A lone arginine stands out on the helical face of this target, a DUF2829 domain-containing protein from Comamonadaceae. It is the site's only positive charge, set beside a strip of hydrophobic and small polar side chains with acidic residues toward either end.

The target sequence: MNFGDAIKELKLGKRLQRTGWNGKGLFIYLVPAASYPVQTGAAKEHFGEGAMVPYAAYLALKNVDETVSTWAPSINDTLADDWQVVGCTVPAHQQRVLDEKRELDERREKLAAFYSTPIFNSLPESEQSRLLSQGVAMRTYSEILGDRIANF

The starting design, a 94-residue minibinder: SDVPPLPGESPEQRRQRTAAAKRLRIILQRNKPETAMLFLGLKIGQTSKALAAAIERGDSPEEIKRLIQRLIDLHAAYKKPTAEYMRILPKLQA

Predicted complex (target, then binder):
């Protein structure tokens, strides 16, 4: 998957890696925003003894030596297409099919919800018919993608 | 099957390709009756709501009769695409 899709998976709490990291056990994950008791003397000077310090969300890297550090993407990381969820061995082209079906099915759900809206009911009958035909065509595409996924 | 094999294709690969082509034809055959069912079903729902509102407002007997006749006509039109859809559906579930 590309980096944009990797960010979506990180926001779902997934652990992500690049195939180019060669199975070294490296992965990144999102650390959500949270408050923690102040620990360092410099922070105590600003926030006060016993204060709860609000931390913004950040990305963490689990290093090979089992330490955790903050992580930021390089330009190469942001342009990479070899992102995958940890434990996923699906090739990049198969991952693109999985991503296409997911995105298509999200659009299908939104279109189906539109059919029951007052705005849809106010459209000319010819446009209503075209939108229903569009939904049926999108279902056909989704079923074909599902058949391709079933044959990985 | 009636479809000739491709160069270097195994019998199992041919069976899989032929089955995939047959499945697609059946899916495409379903599209037309499904679209008709969805459209007519929406019109039935819209007309049923309009009838209920017309009764509540106390609209003329002529308007209420018109909406009832429209519902009768829509339900009659609904039968053919529904029967076609139900005929095709088991072919996709097998």
């Amino acid at each position: 998957m590309n980096f944009g899709d990797a960010i979506k998976e990180l926001k779902l709490g997934k652990r992500l890696q690049r195939t180019g990291w060669n199975g070294k056990g490296l992965f990144i994950y999102l650390v959500p925003a949270a408050s923690y008791p102040v620990q360092t003397g410099a922070a105590k000077e600003h926030f006060g003894e016993g204060a709860m310090v609000p931390y913004a969300a950040y990305l963490a890297l689990k290093n090979v030596d089992e330490t955790v550090s903050t992580w930021a993407p390089s330009i190469n990381d942001t342009l990479a297409d070899d992102w995958q969820v940890v434990g996923c061995t699906v090739p990049a082209h198969q991952q693109r099919v999985l991503d296409e079906k997911r995105e298509l099915d999200e659009r299908r759900e939104k279109l189906a919800a539109f059919y029951s809206t007052p705005i849809f009911n106010s459209l000319p009958e010819s446009e209503q018919s075209r939108l229903l035909s569009q939904g049926v065509a999108m279902r056909t595409y989704s079923e074909i993608l599902g058949d391709r996924i079933a044959n990985f | 099957s009636d479809v000739p094999p491709l160069p270097g294709e195994s019998p199992e690969q041919r069976r899989q390709r032929t089955a995939a082509a047959k499945r697609l034809r059946i899916i495409l055959q379903r599209n037309k009756p499904e679209t008709a069912m969805l459209f007519l079903g929406l019109k039935i729902g819209q007309t049923s709501k309009a009838l209920a509102a017309a009764i509540e407002r106390g609209d003329s007997p002529e308007e209420i009769k018109r909406l009832i006749q429209r519902l009768i006509d829509l339900h009659a039109a609904y039968k053919k695409p529904t029967a076609e859809y139900m005929r095709i559906l088991p072919k996709l579930q097998a």

Nothing here is measured in an experiment: the structures and the effects on binding are all computed predictions.

The binder lays its first helix along the strip. At one end, its R23 and R30 form salt bridges with target D147 and E143. In the middle, binder N31 hydrogen-bonds to target T140, and binder E34 pairs with that arginine, R139. Farther on, binder L38, F39 and L42 gather around target L132, while binder K43 and Q46 reach target E125 and N121. All mutations are in the binder, and each design builds on the running best.

The first design makes I27L and L28F, and the predicted effect is positive. At position 27, isoleucine rests against target T140, whereas leucine leans on target E143. Next door, L28 only grazes T140, but phenylalanine lies across both that threonine and target I144. The larger ring plausibly covers surface that leucine cannot reach, though either mutation could contribute. Both are carried forward.

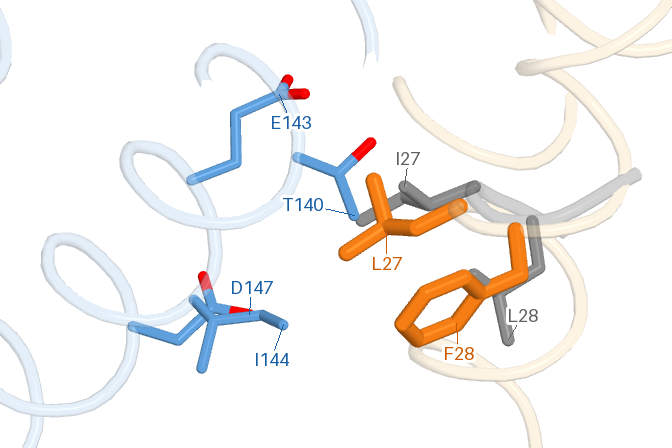
I27L and L28F, with old side chains in gray, new ones in orange, and target T140, E143, I144 and D147 in blue. These views use one predicted model apiece and draw its polar contacts as dashes; some don't hold up in repeat predictions, and the text doesn't count them.

Pairing E34D with Y85F has a strongly negative predicted effect. Binder E34 lies against target V136 and R139 and forms a salt bridge with the latter, which Y85 brushes from the second helix. The mutant cannot be placed on the target with confidence, so there are no new contacts to read. Aspartate may be too short for the bridge, and phenylalanine lacks a hydroxyl to offer the arginine.

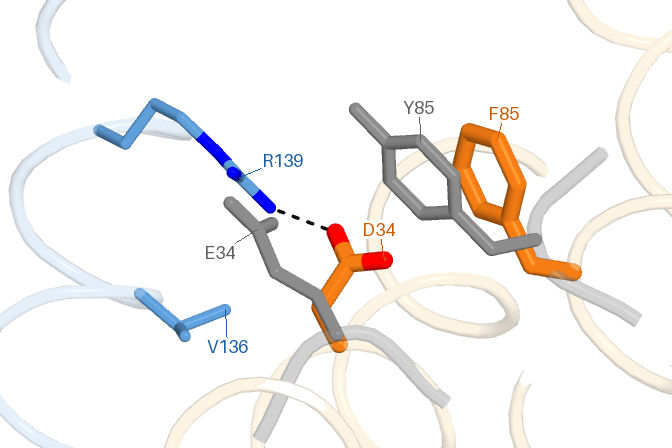
E34D and Y85F beside target V136 and R139.

With L24I and P90A, the predicted effect is positive, and both join the running best. Binder L24 sits against target I144, which isoleucine only skims, and position 90 in the second helix has no lasting contact either way. Elsewhere, binder T35 now meets target L132, and binder Y85 gains a hydrogen bond to target R139. A small shift in how the helices sit may explain the gain.

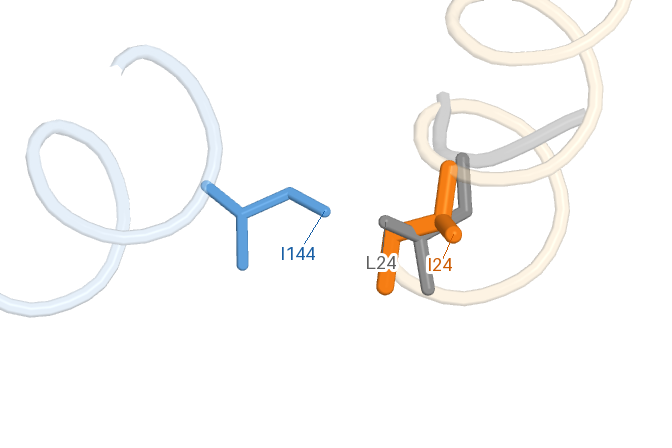
L24I next to target I144.

F28L and L38V together give a negative predicted effect. Back at leucine, position 28 loses target I144 and hardly reaches T140. Valine at 38 still touches target L132, but binder T35 lets go of that residue and binder F39 leaves target E125. Both side chains shrink, which probably loosens the fit, and neither mutation is kept.

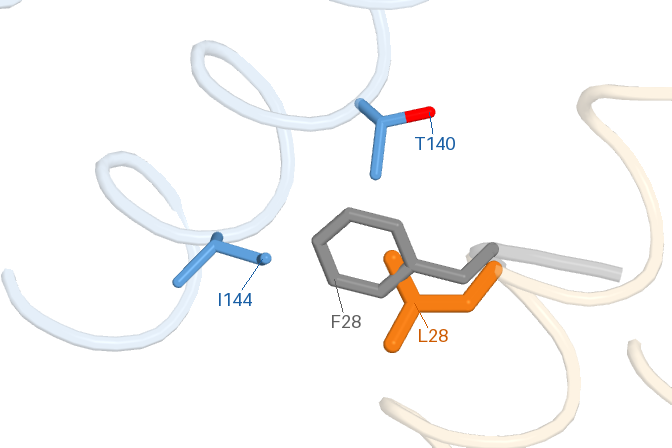
F28L with target T140 and I144.

For R23K with F39Y, the predicted effect is negative. Lysine keeps the salt bridge to target D147 but loses arginine's packing against it. Tyrosine stays on target L132 and swaps packing against target E125 for a hydrogen bond, while binder K43 also stops resting on E125. The polar links may not make up for the lost close contact.

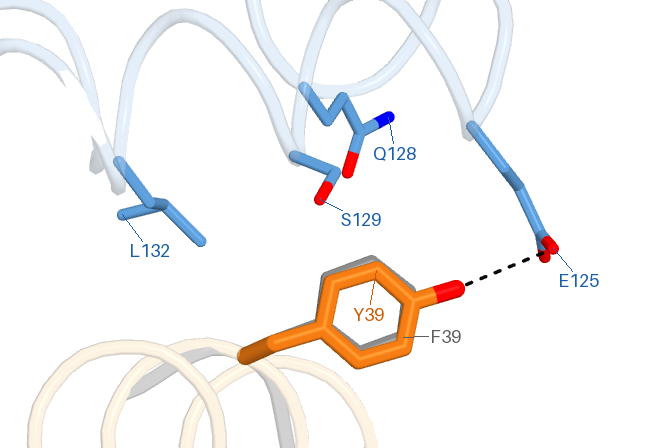
F39Y among target E125, Q128, S129 and L132.

The next design carries I26L and I55K, with a positive predicted effect. Both positions are in the first helix, and neither holds a contact with the target before or after, so the interface does not explain the result. Leucine and lysine generally suit a helix better than branched isoleucine, which may help the binder's own fold. This design becomes the running best.

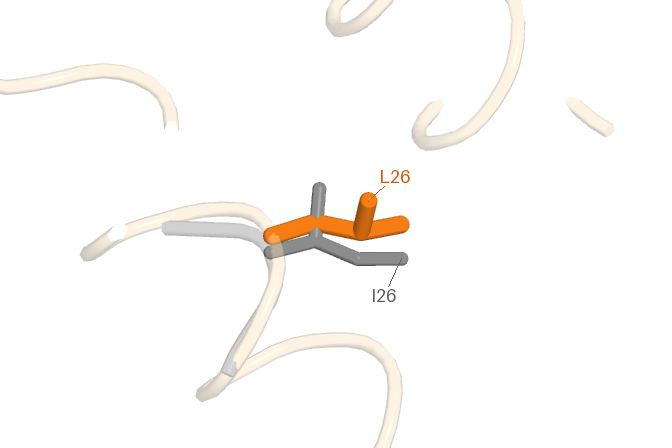
I26L, with no target residue near enough to be drawn.

When F28N and R30N go in together, the predicted effect is strongly negative. Asparagine at 28 just grazes target T140, where the ring covers both T140 and I144. Binder R30 bridges to target E143 despite sitting near the like charge of R139, and its replacement makes no steady contact. Binder R23 picks up a bridge to E143, apparently too little to offset losing both large side chains.

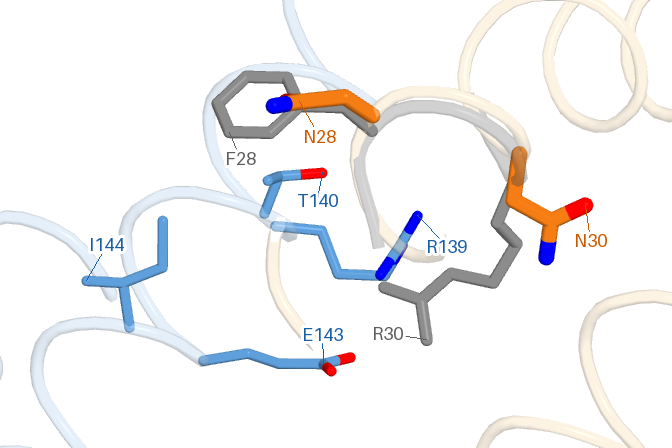
F28N and R30N facing target R139, T140, E143 and I144.

Combining F28T with T35L has a negative predicted effect. Threonine at 28 falls out of contact, and leucine at 35 keeps target L132 but loses S133. Binder R30 settles against target R139, while farther along the helix, binder F39 leaves target E125 and binder K43 and Q46 lose their hydrogen bonds to target Q128 and N121. Such scattered changes suggest that the whole helix sits differently.

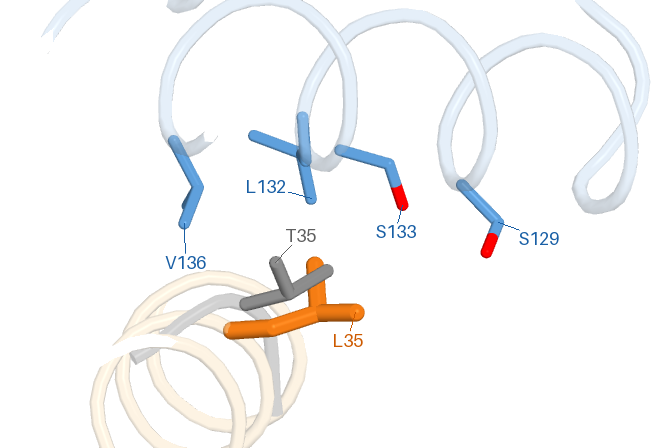
T35L near target S129, L132, S133 and V136.

L27N and N31L come next, and their predicted effect is sharply negative. In the running best, L27 lies on target E143, while N31 touches target V136 and hydrogen-bonds to T140. No reliable arrangement of the complex emerges for the mutant. A leucine side chain cannot make that hydrogen bond, and asparagine at 27 offers less nonpolar surface, so either could be responsible.

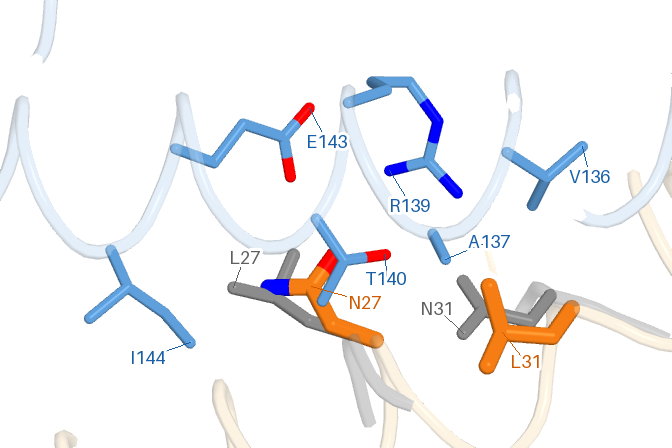
N31L and L27N with target V136, R139, T140 and E143.

K43Q plus I68T is about neutral in predicted effect, so the running best stands. Lysine lies along target E125, forms a salt bridge with it and hydrogen-bonds to target Q128, whereas glutamine only brushes them. Position 68, in the second helix, stays clear of the target. The lysine's links seem to add little, perhaps because water competes well for them.

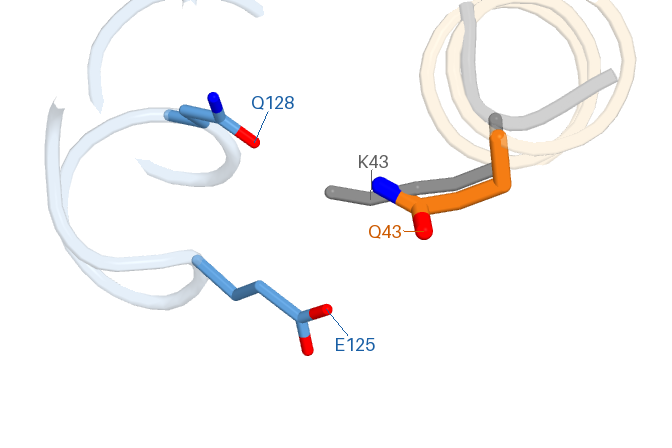
K43Q opposite target E125 and Q128.

A design with R30S and Q46N shows a negative predicted effect. Serine gives up the bridge to target E143 and hydrogen-bonds to target R139, while asparagine at 46 preserves the bond to target N121. Binder R23 gains a bridge to E143 and binder N31 a bond to R139, but binder L38 slips off target L132. Losing the long arginine is the likelier cost, though the pairing leaves that open.

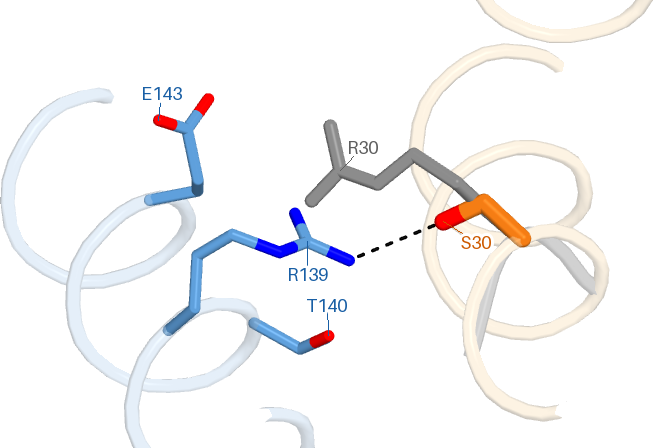
R30S alongside target R139, T140 and E143.

R30E and F39M produce a large negative predicted effect. Glutamate at 30 turns the like-charge encounter with target R139 into a salt bridge, but it forfeits the bridge to target E143 and probably brings negative charge near both E143 and the binder's own E34. Methionine at 39 keeps target L132 and exchanges E125 for Q128 and S129. Crowded acids, the loss of a rigid ring, or both may outweigh the new bridge.

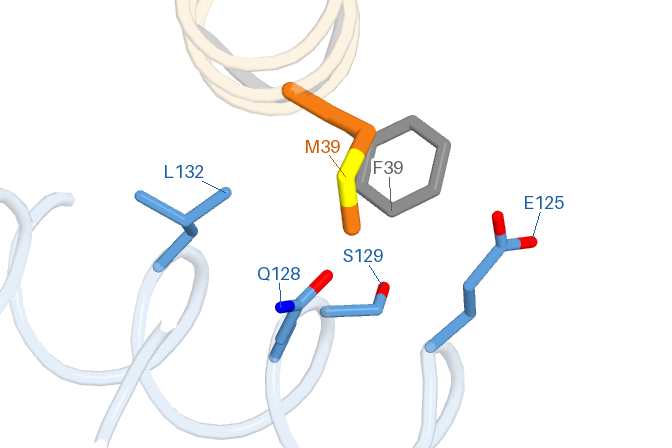
F39M with target E125, Q128, S129 and L132.

With F28I and N31R, the predicted effect is strongly negative. Isoleucine scarcely reaches target T140 and misses I144, both of which phenylalanine covers. Arginine at 31 lies against target V136 and T140 but lacks asparagine's hydrogen bond. It also adds bulk and positive charge in the neighborhood of target R139, which may compound the loss.

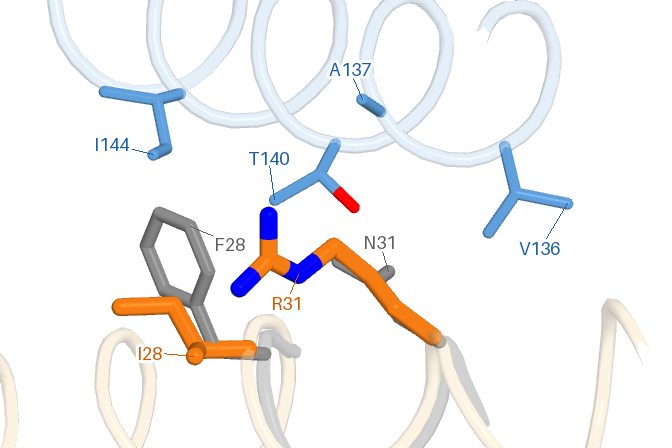
N31R and F28I against target V136, A137, T140 and I144.

F39Y returns with Q46S, and the predicted effect is roughly nil, so neither is kept. As before, tyrosine holds target L132 and hydrogen-bonds to E125, and binder K43 loses its packing there. Serine drops the bond to target N121. This hints that R23K is the costly half of the earlier tyrosine design, unless Q46S is compensating here.

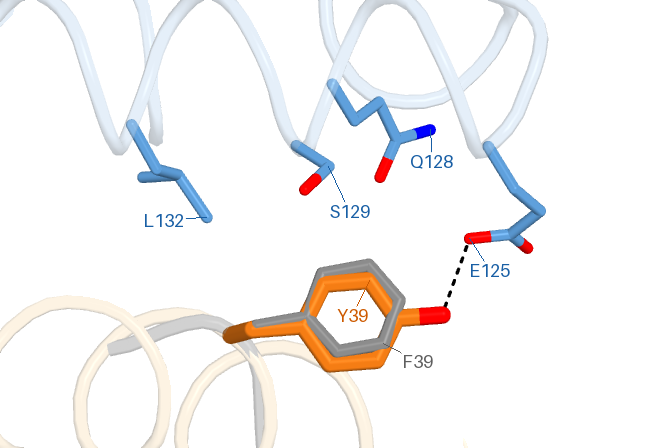
F39Y beside target E125, Q128, S129 and L132.

Putting I24L with F28N has a negative predicted effect. I24 has no steady contact in the running best, and leucine regains target I144, but asparagine at 28 loses I144 and only skims T140. Binder F39 gains target S129 as binder L38 leaves L132. Reaching I144 from position 24 does not appear to substitute for the ring at 28.

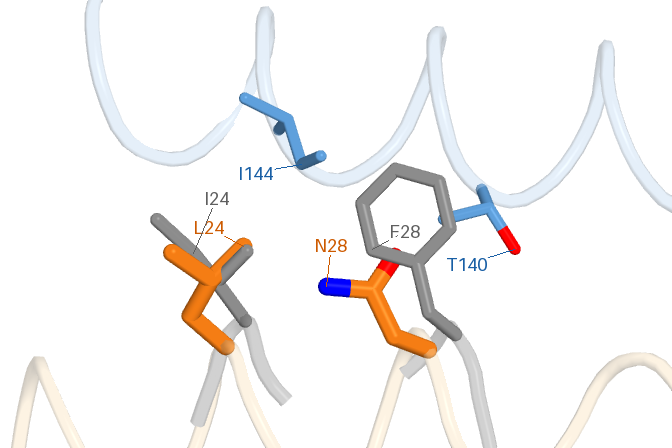
F28N and I24L near target T140 and I144.

For L38W with Q46T, the predicted effect is essentially neutral, and the running best is unchanged. Tryptophan keeps leucine's contact with target L132 and extends to Y115, while threonine loses the hydrogen bond to target N121 and merely brushes it. There seems to be room for a large ring at 38, although a gain there could be masking a loss at 46.

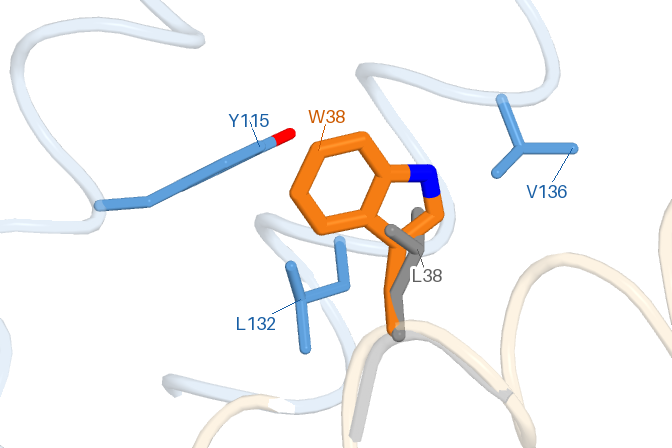
L38W with target Y115, L132 and V136.

The best design overall is the sixth, which carries L24I, I26L, I27L, L28F, I55K and P90A. Relative to the start, their combined predicted effect is strongly positive, and the interface is modelled with confidence.

Its sequence: SDVPPLPGESPEQRRQRTAAAKRIRLLFQRNKPETAMLFLGLKIGQTSKALAAAKERGDSPEEIKRLIQRLIDLHAAYKKPTAEYMRILAKLQA

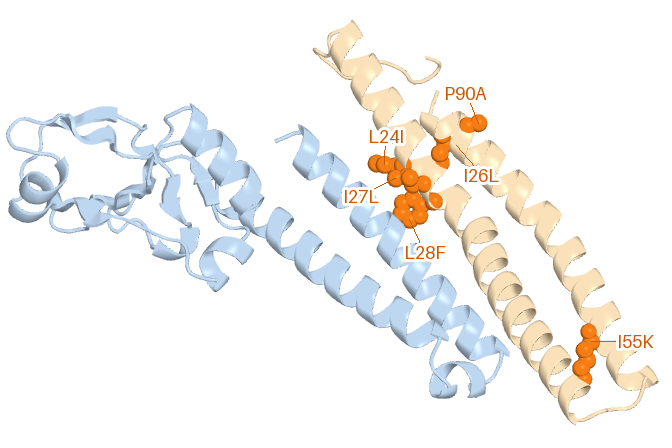
The whole final complex, with the target in pale blue, the binder in pale orange and the side chains that differ from the start as orange spheres.

Against this target, the predictions favor a helix that covers the nonpolar strip and meets the flanking charges with long side chains. The most consistent preference is for phenylalanine at binder position 28, over target T140 and I144. Every design replacing it with leucine, isoleucine, threonine or asparagine fares worse, though always with a second mutation present. Around target L132, the favored arrangement is binder T35 with substantial hydrophobic residues at 38, 39 and 42, where tryptophan at 38 and tyrosine at 39 appear tolerable.

Among the polar positions, the predictions favor binder R23 and R30 facing target D147 and E143, binder N31 bonded to target T140, and binder E34 and Y85 engaging target R139. The links from binder positions 43 and 46 look more dispensable. With the same caution about paired mutations, the things to avoid are shrinking the hydrophobic side chains, making position 27 polar, putting a bulky residue at 31, shortening the acid at 34, and trading away the arginine at 30, even for a new bond to target R139.